Substitutions in a minibinder against a DUF2384 domain-containing protein

The target is a bacterial DUF2384 domain-containing protein.

Target sequence: MELSNISNILGEKETPREGSLSPLDLMEMSNRGVTKESLIRLTKHLGFSLRQMAEVLSVTDRTIQRYGRKHRFNRTVSEQILQITEVAVRGEEIFGNKERFLSWIKSPCPALGNRTPASLLGSRFGSAMVLDELGRIEHGIVS

Starting binder sequence: SVVDEIISFLEREADRFAKYAESLKFELTEEIIEDILDEFSKIALREIGEAEKNGLLTKDEADEAIDRAYVIMLDLIDELEEYLAKFQAEAAQ

The predicted pose of the binder on its target:
Amino acid sequence: MELSNISNILGEKETPREGSLSPLDLMEMSNRGVTKESLIRLTKHLGFSLRQMAEVLSVTDRTIQRYGRKHRFNRTVSEQILQITEVAVRGEEIFGNKERFLSWIKSPCPALGNRTPASLLGSRFGSAMVLDELGRIEHGIVS
Amino acid sequence: SVVDEIISFLEREADRFAKYAESLKFELTEEIIEDILDEFSKIALREIGEAEKNGLLTKDEADEAIDRAYVIMLDLIDELEEYLAKFQAEAAQ
């Protein structure tokens, strides 16, 4: 089973093919700016509509539609995109397949106050909560 | 459905652009690829936007059409970049 990684999900060809990217690599990517094409690839990967992704990022879908594919988002939006991508990478790893992760991310989660994990991806705090819950799932699978 | 008809049209346009790009061989460049993708995007948004404005699509149907058009565009991007890489490799021998 091939593992998803940030480079594969975003279609980034200049990123090292090796496993995970370092925190420094992620900082450099956010400073350079994630492209619209990479955002659209992430959106497709998650099975989100463009409207859903726009809501998560607190931008309008019309604004996204106007950009060319090589447009680079500012640092804040790029950091959000990278955090969402990290959630996808981590979740797919923990669940062992993409479809189970996507089902989980779209379903109400009692540990998150019956919110869907997808609804929390719009902020750094929400994404951190989702990552923490994924960590608990990984360590609590036995319980 | 009207969504399906628009998508079929866009698939034919993407195929036409892909065939044009392949025919360019070593004249294909990243700039030409960007021009193709810009033109495809304009065609897609115009067709979907006009259909919605004229009442042929609901808001939700227009959103579906836009999402499906982006999938077509990603496939087109991958195909065009594959042609470019192929021709560049052949030129370098």

All structures and binding effects described here come from computation, not from measurement.

1. Q: Is the L74F mutant predicted to improve on the template (the best design so far, here the starting binder)? A: No, it's a large step backward. Binder Leu74, on helix 3, rests against target Ile40, Arg41 and Lys44. With phenylalanine there, no reliable complex is predicted, perhaps because the ring is too bulky for this patch.

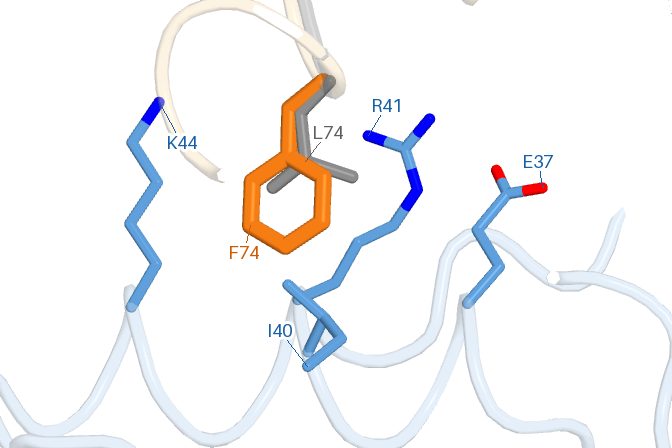
L74F laid onto the template's pose, with the old side chain gray, the new one orange, and target Glu37, Ile40, Arg41 and Lys44 blue. Each close-up shows one of several predicted models, with close polar atoms joined by dashes; the text goes by what most predictions agree on, which may be fewer bonds.

2. Q: Would the E34K mutant be a stronger or a weaker candidate for binding the target? A: Much weaker, by prediction. Binder Glu34, on helix 2, forms salt bridges with target Arg69 and Lys70. Lysine probably turns that attraction into repulsion, and the mutant has no clear placement on the target.

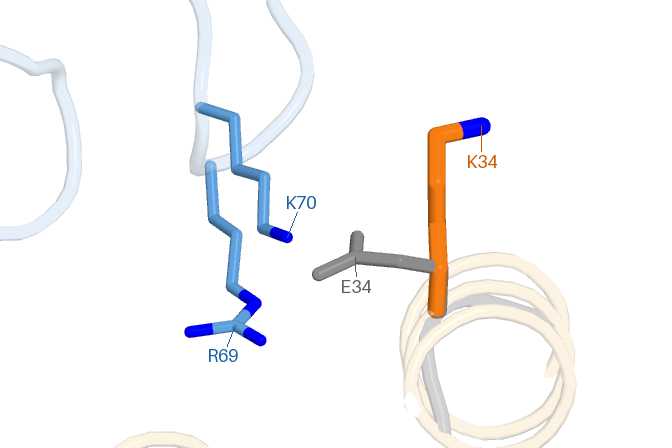
E34K laid onto the template's pose, beside target Arg69 and Lys70.

3. Q: What is the expected affinity change for the L74P mutant? A: A large decrease. No dependable bound structure emerges. Proline lacks the backbone NH that a helix needs for hydrogen bonding, so it may distort helix 3 besides giving up leucine's fit against target Ile40, Arg41 and Lys44.

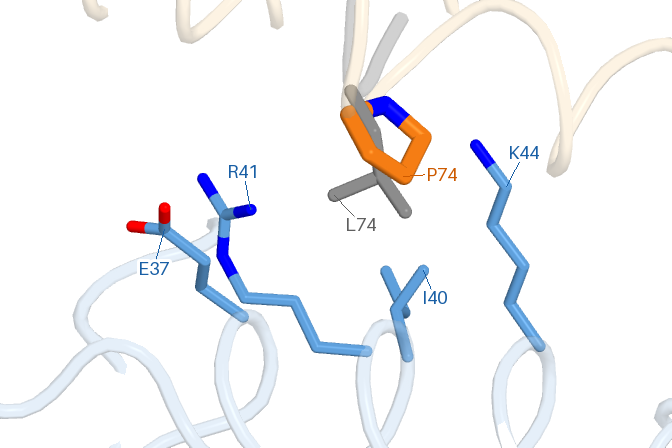
L74P with target Glu37, Ile40, Arg41 and Lys44.

4. Q: Is the I77D mutant predicted to bind better than the template? A: No, far worse. Binder Ile77, on helix 3, lies against target Glu37 and Arg69. The mutant's position is uncertain, but aspartate would remove nonpolar surface and bring a negative charge near the target's Glu37.

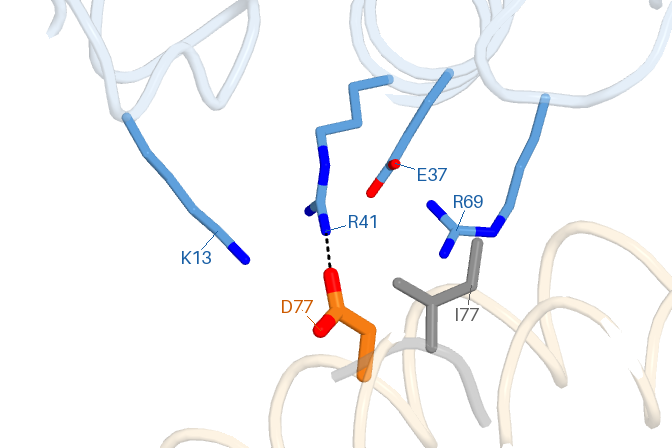
I77D with target Lys13, Glu37, Arg41 and Arg69.

5. Q: Would the E34D mutant be a stronger or a weaker candidate? A: Much weaker, the prediction suggests. Aspartate keeps the charge but is one carbon shorter, and no convincing complex results. Pairing with the target's Arg69 and Lys70 loop seems to require reach as well as charge.

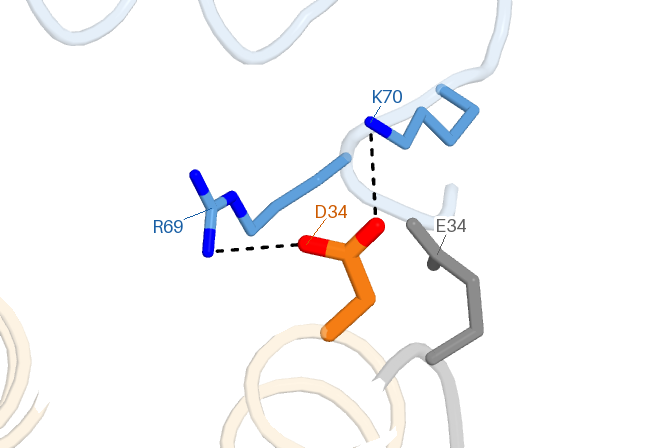
E34D with target Arg69 and Lys70.

6. Q: What affinity change is expected for the Y70D mutant? A: A steep drop. Binder Tyr70, on helix 3, hydrogen-bonds to target Lys36 and nestles against that residue, Ile40 and Leu50. Aspartate is presumably too small and polar to cover this largely nonpolar surface, and the mutant cannot be placed reliably.

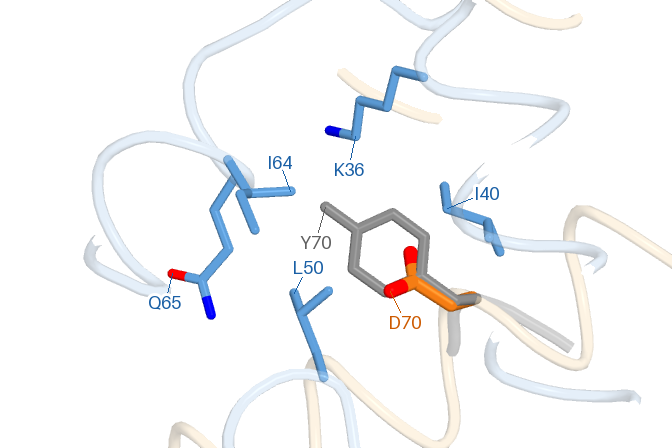
Y70D with target Lys36, Ile40, Leu50, Ile64 and Gln65.

7. Q: Is the mutant with Y70E and L74F a predicted improvement over the template? A: No, it's a major setback. Both substitutions replace binder side chains that cover target Ile40, and the bound arrangement becomes uncertain. L74F already does poorly alone, so the cost of glutamate at position 70 cannot be separated out.

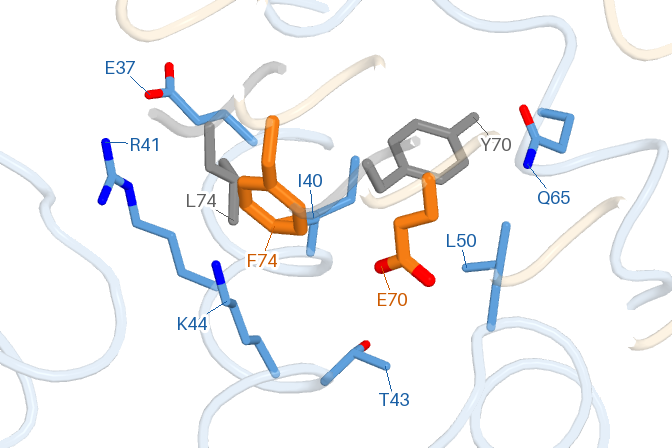
Y70E and L74F with target Glu37, Ile40, Arg41, Lys44, Leu50 and Gln65.

8. Q: Would the mutant with L74S and E81K be a stronger or a weaker candidate? A: Far weaker, as modelled. Serine offers little to replace leucine against target Ile40, Arg41 and Lys44. Lysine reverses the charge of binder Glu81, which pairs with target Arg69 from helix 3. Either change could explain the lack of a well-defined complex.

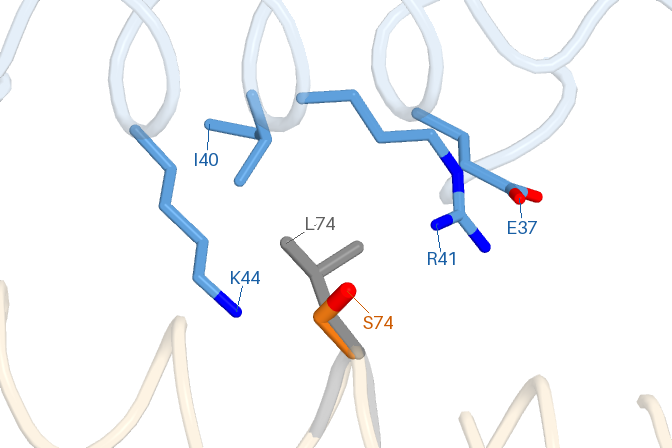
L74S laid onto the template's pose, beside target Glu37, Ile40, Arg41 and Lys44.

9. Q: What is the expected affinity change for the E30D mutant? A: A decrease. Binder Glu30, on helix 2, makes salt bridges to target Arg69 and Lys70, whereas Asp30 holds no lasting contact with the target. The shorter acid apparently falls short of both partners.

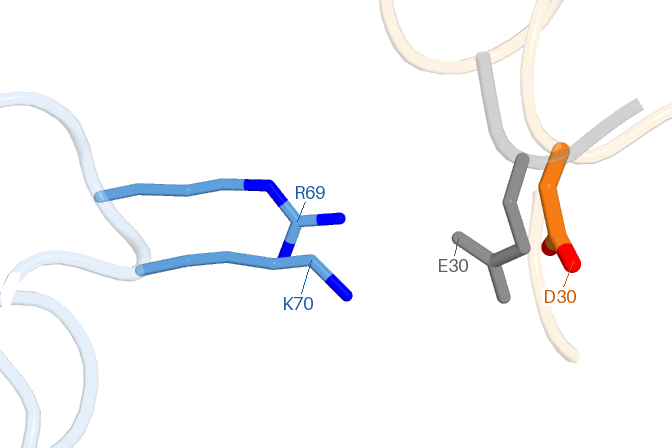
E30D with target Arg69 and Lys70.

10. Q: Is the I33E mutant predicted to improve on the template? A: No, it's a big step backward. Binder Ile33, on helix 2, only grazes target Arg69, so its contacts do not explain why the mutant lacks a credible docking position. Isoleucine may instead help hold the binder's own helices together.

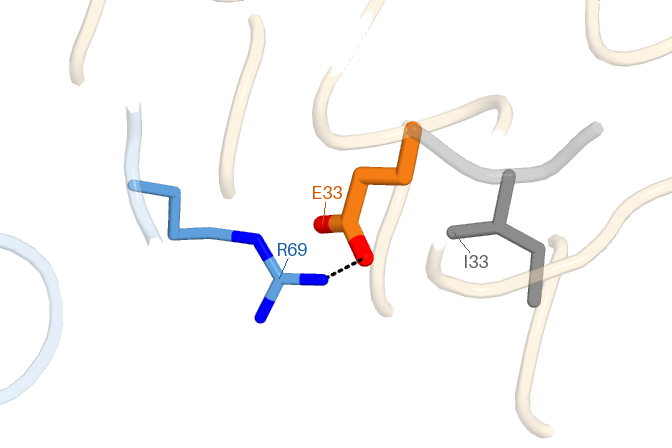
I33E with target Arg69.

11. Q: Would the E81F mutant be a stronger or a weaker candidate? A: It is predicted to be much weaker. Phenylalanine cannot reproduce the salt bridge from binder Glu81 to target Arg69, and no trustworthy complex is found. The negative charge probably matters here.

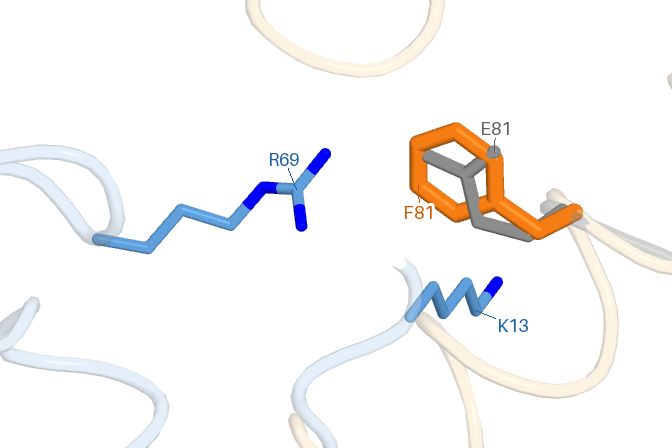
E81F laid onto the template's pose, beside target Lys13 and Arg69.

12. Q: What affinity change is expected for the D67L mutant? A: A large decrease. Binder Asp67, on helix 3, sits against target Ser49 and hydrogen-bonds to the backbone of target Leu50. A leucine side chain cannot make that bond, which may be why the mutant's placement is unresolved. The starting binder is still the template.

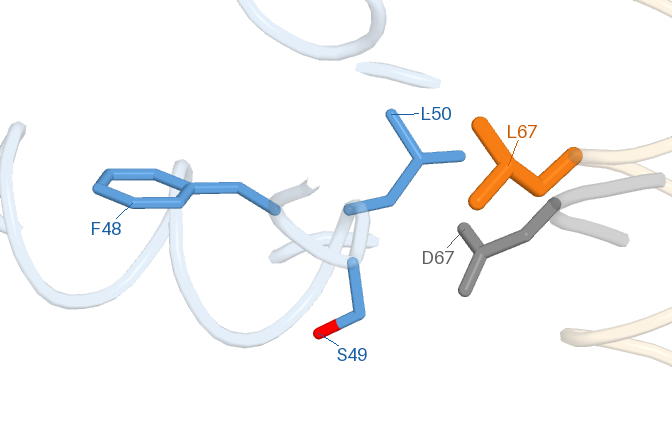
D67L with target Phe48, Ser49 and Leu50.

13. Q: Is the S41E mutant predicted to bind better than the template? A: Yes, it's a large improvement. Binder Ser41, on helix 2, has no consistent partner, while Glu41 forms a salt bridge with target Lys36. Target Gln65 also trades its contact with binder Ile66 for one with binder Leu45. The gain need not come from the charge, since a longer side chain that favors a helix more than serine does could also help. This mutant becomes the template.

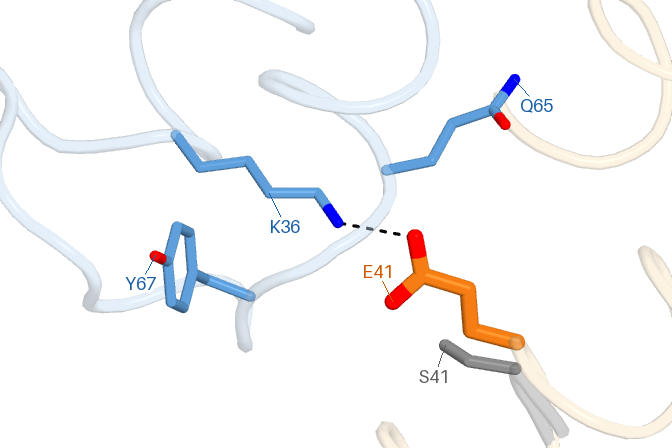
S41E with target Lys36, Gln65 and Tyr67.

14. Q: Would the mutant with L37T and D67T be a stronger or a weaker candidate? A: Stronger, by prediction. On binder helix 2, Thr37 hydrogen-bonds to target Arg69, which leucine simply leaned against. Binder Thr67 keeps aspartate's contact with target Ser49 and its bond to the Leu50 backbone, suggesting that a small polar side chain suffices. Elsewhere, binder Asp63 settles against target Arg51, while binder Glu34 loses its packing and salt bridge with target Arg69. Neither substitution can be credited alone, and both enter the template.

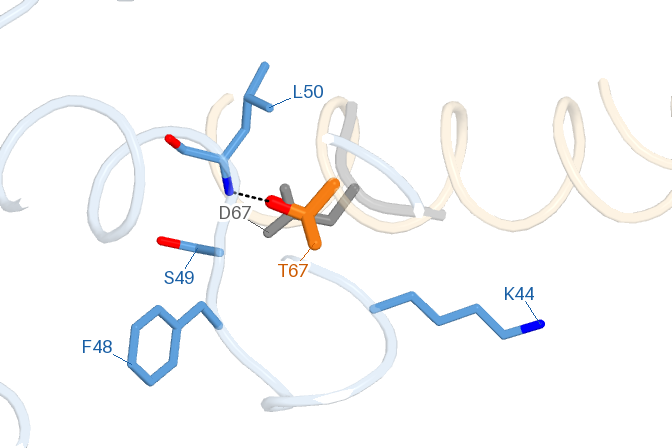
D67T with target Lys44, Phe48, Ser49 and Leu50.

15. Q: What is the expected affinity change for the M73W mutant? A: An increase. Binder Met73, on helix 3, just brushes target Ile40, whereas Trp73 spreads across target Glu37, Ile40 and Arg69. The broad ring likely fills space that methionine leaves open. Binder Asp63 gains hydrogen bonds to target Ser49 and the Arg51 backbone, and binder Lys59 no longer holds its positive charge close to that arginine. The bond from binder Thr37 to target Arg69 is lost. M73W joins the template.

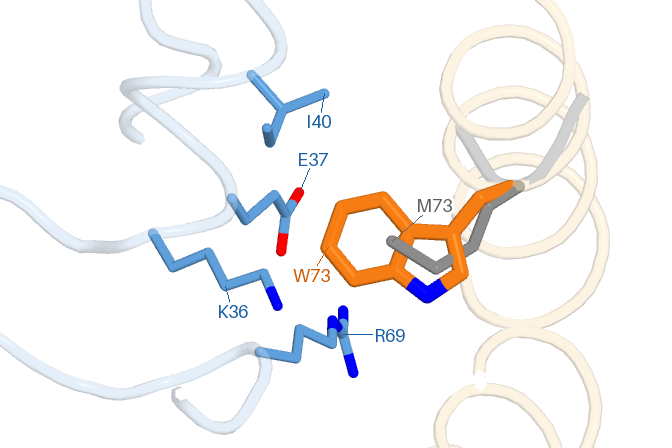
M73W with target Lys36, Glu37, Ile40 and Arg69.

16. Q: Is the K59D mutant a predicted improvement over the template? A: No, it's on par. Binder Lys59, on helix 3, hardly meets target Arg51, while Asp59 makes a salt bridge and a backbone hydrogen bond to it. Binder Glu81 also gains a salt bridge with target Lys13. These contacts look favorable and do not explain the unchanged outcome. The template keeps Lys59.

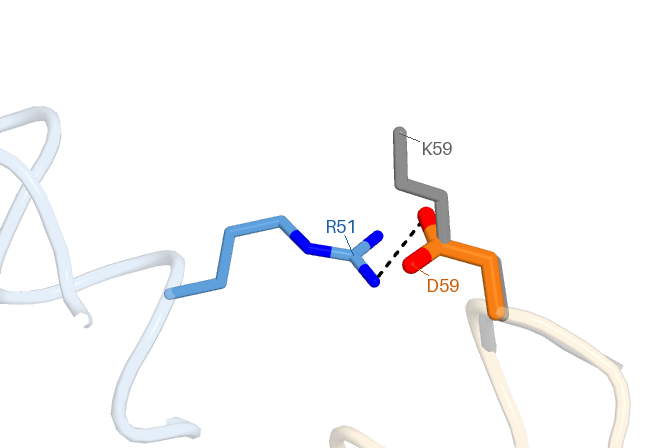
K59D with target Arg51.

17. Q: Would the E41L mutant be a stronger or a weaker candidate? A: Neither; its predicted binding is about the same. Binder Leu41 only skims target Lys36, so the salt bridge is gone, and binder Asp63 loses its hydrogen bonds to target Ser49 and the Arg51 backbone. The bridge thus seems dispensable in this template. Leucine and glutamate both favor helices, which may be why either serves. The template keeps Glu41.

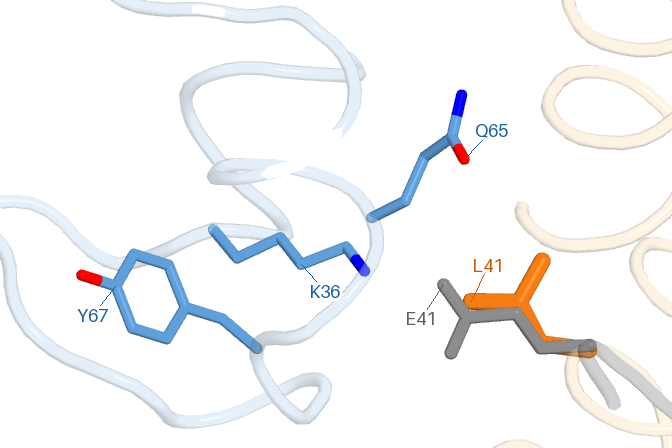
E41L with target Lys36, Gln65 and Tyr67.

The best design overall carries L37T, S41E, D67T and M73W. It forms a confidently modelled interface and is predicted to bind far better than the starting binder.

Final binder sequence: SVVDEIISFLEREADRFAKYAESLKFELTEEIIEDITDEFEKIALREIGEAEKNGLLTKDEADEAITRAYVIWLDLIDELEEYLAKFQAEAAQ

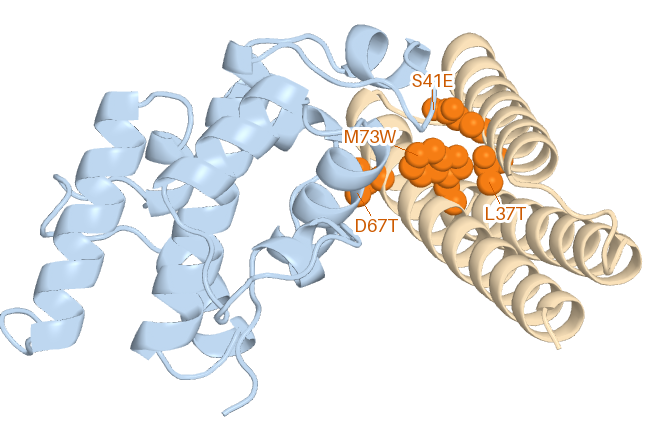
The whole final complex, with the target pale blue, the binder pale orange and the side chains that differ from the start as orange spheres.

Against this target, the predictions favor a nonpolar center on binder helix 3. Tyr70, Trp73 and Leu74 gather around target Ile40, with binder Ile66 against target Leu50 and binder Ile77 against target Glu37 and Arg69. Large aromatic rings suit positions 70 and 73, while position 74 does best with leucine. Position 67 favors a small polar side chain, such as threonine or aspartate, that can bond to the target's Leu50 backbone.

Around that center, the predictions favor acids facing the target's basic residues. Binder positions 30, 34 and 81 prefer glutamate near target Arg69 and Lys70. Binder Asp60 and Asp63 pair with target Arg51, Asp75 with target Lys44, and Asp78 with target Arg41, though no mutant tests these four. Binder position 41 does better with glutamate than serine and accepts leucine about equally.

The changes to avoid in the binder are shorter acids at 30 or 34, lysine at 34, loss of the acid at 81, acids at 33, 70 or 77, leucine at 67, and phenylalanine or proline at 74. An extra salt bridge, as at position 59, does not by itself ensure better predicted binding.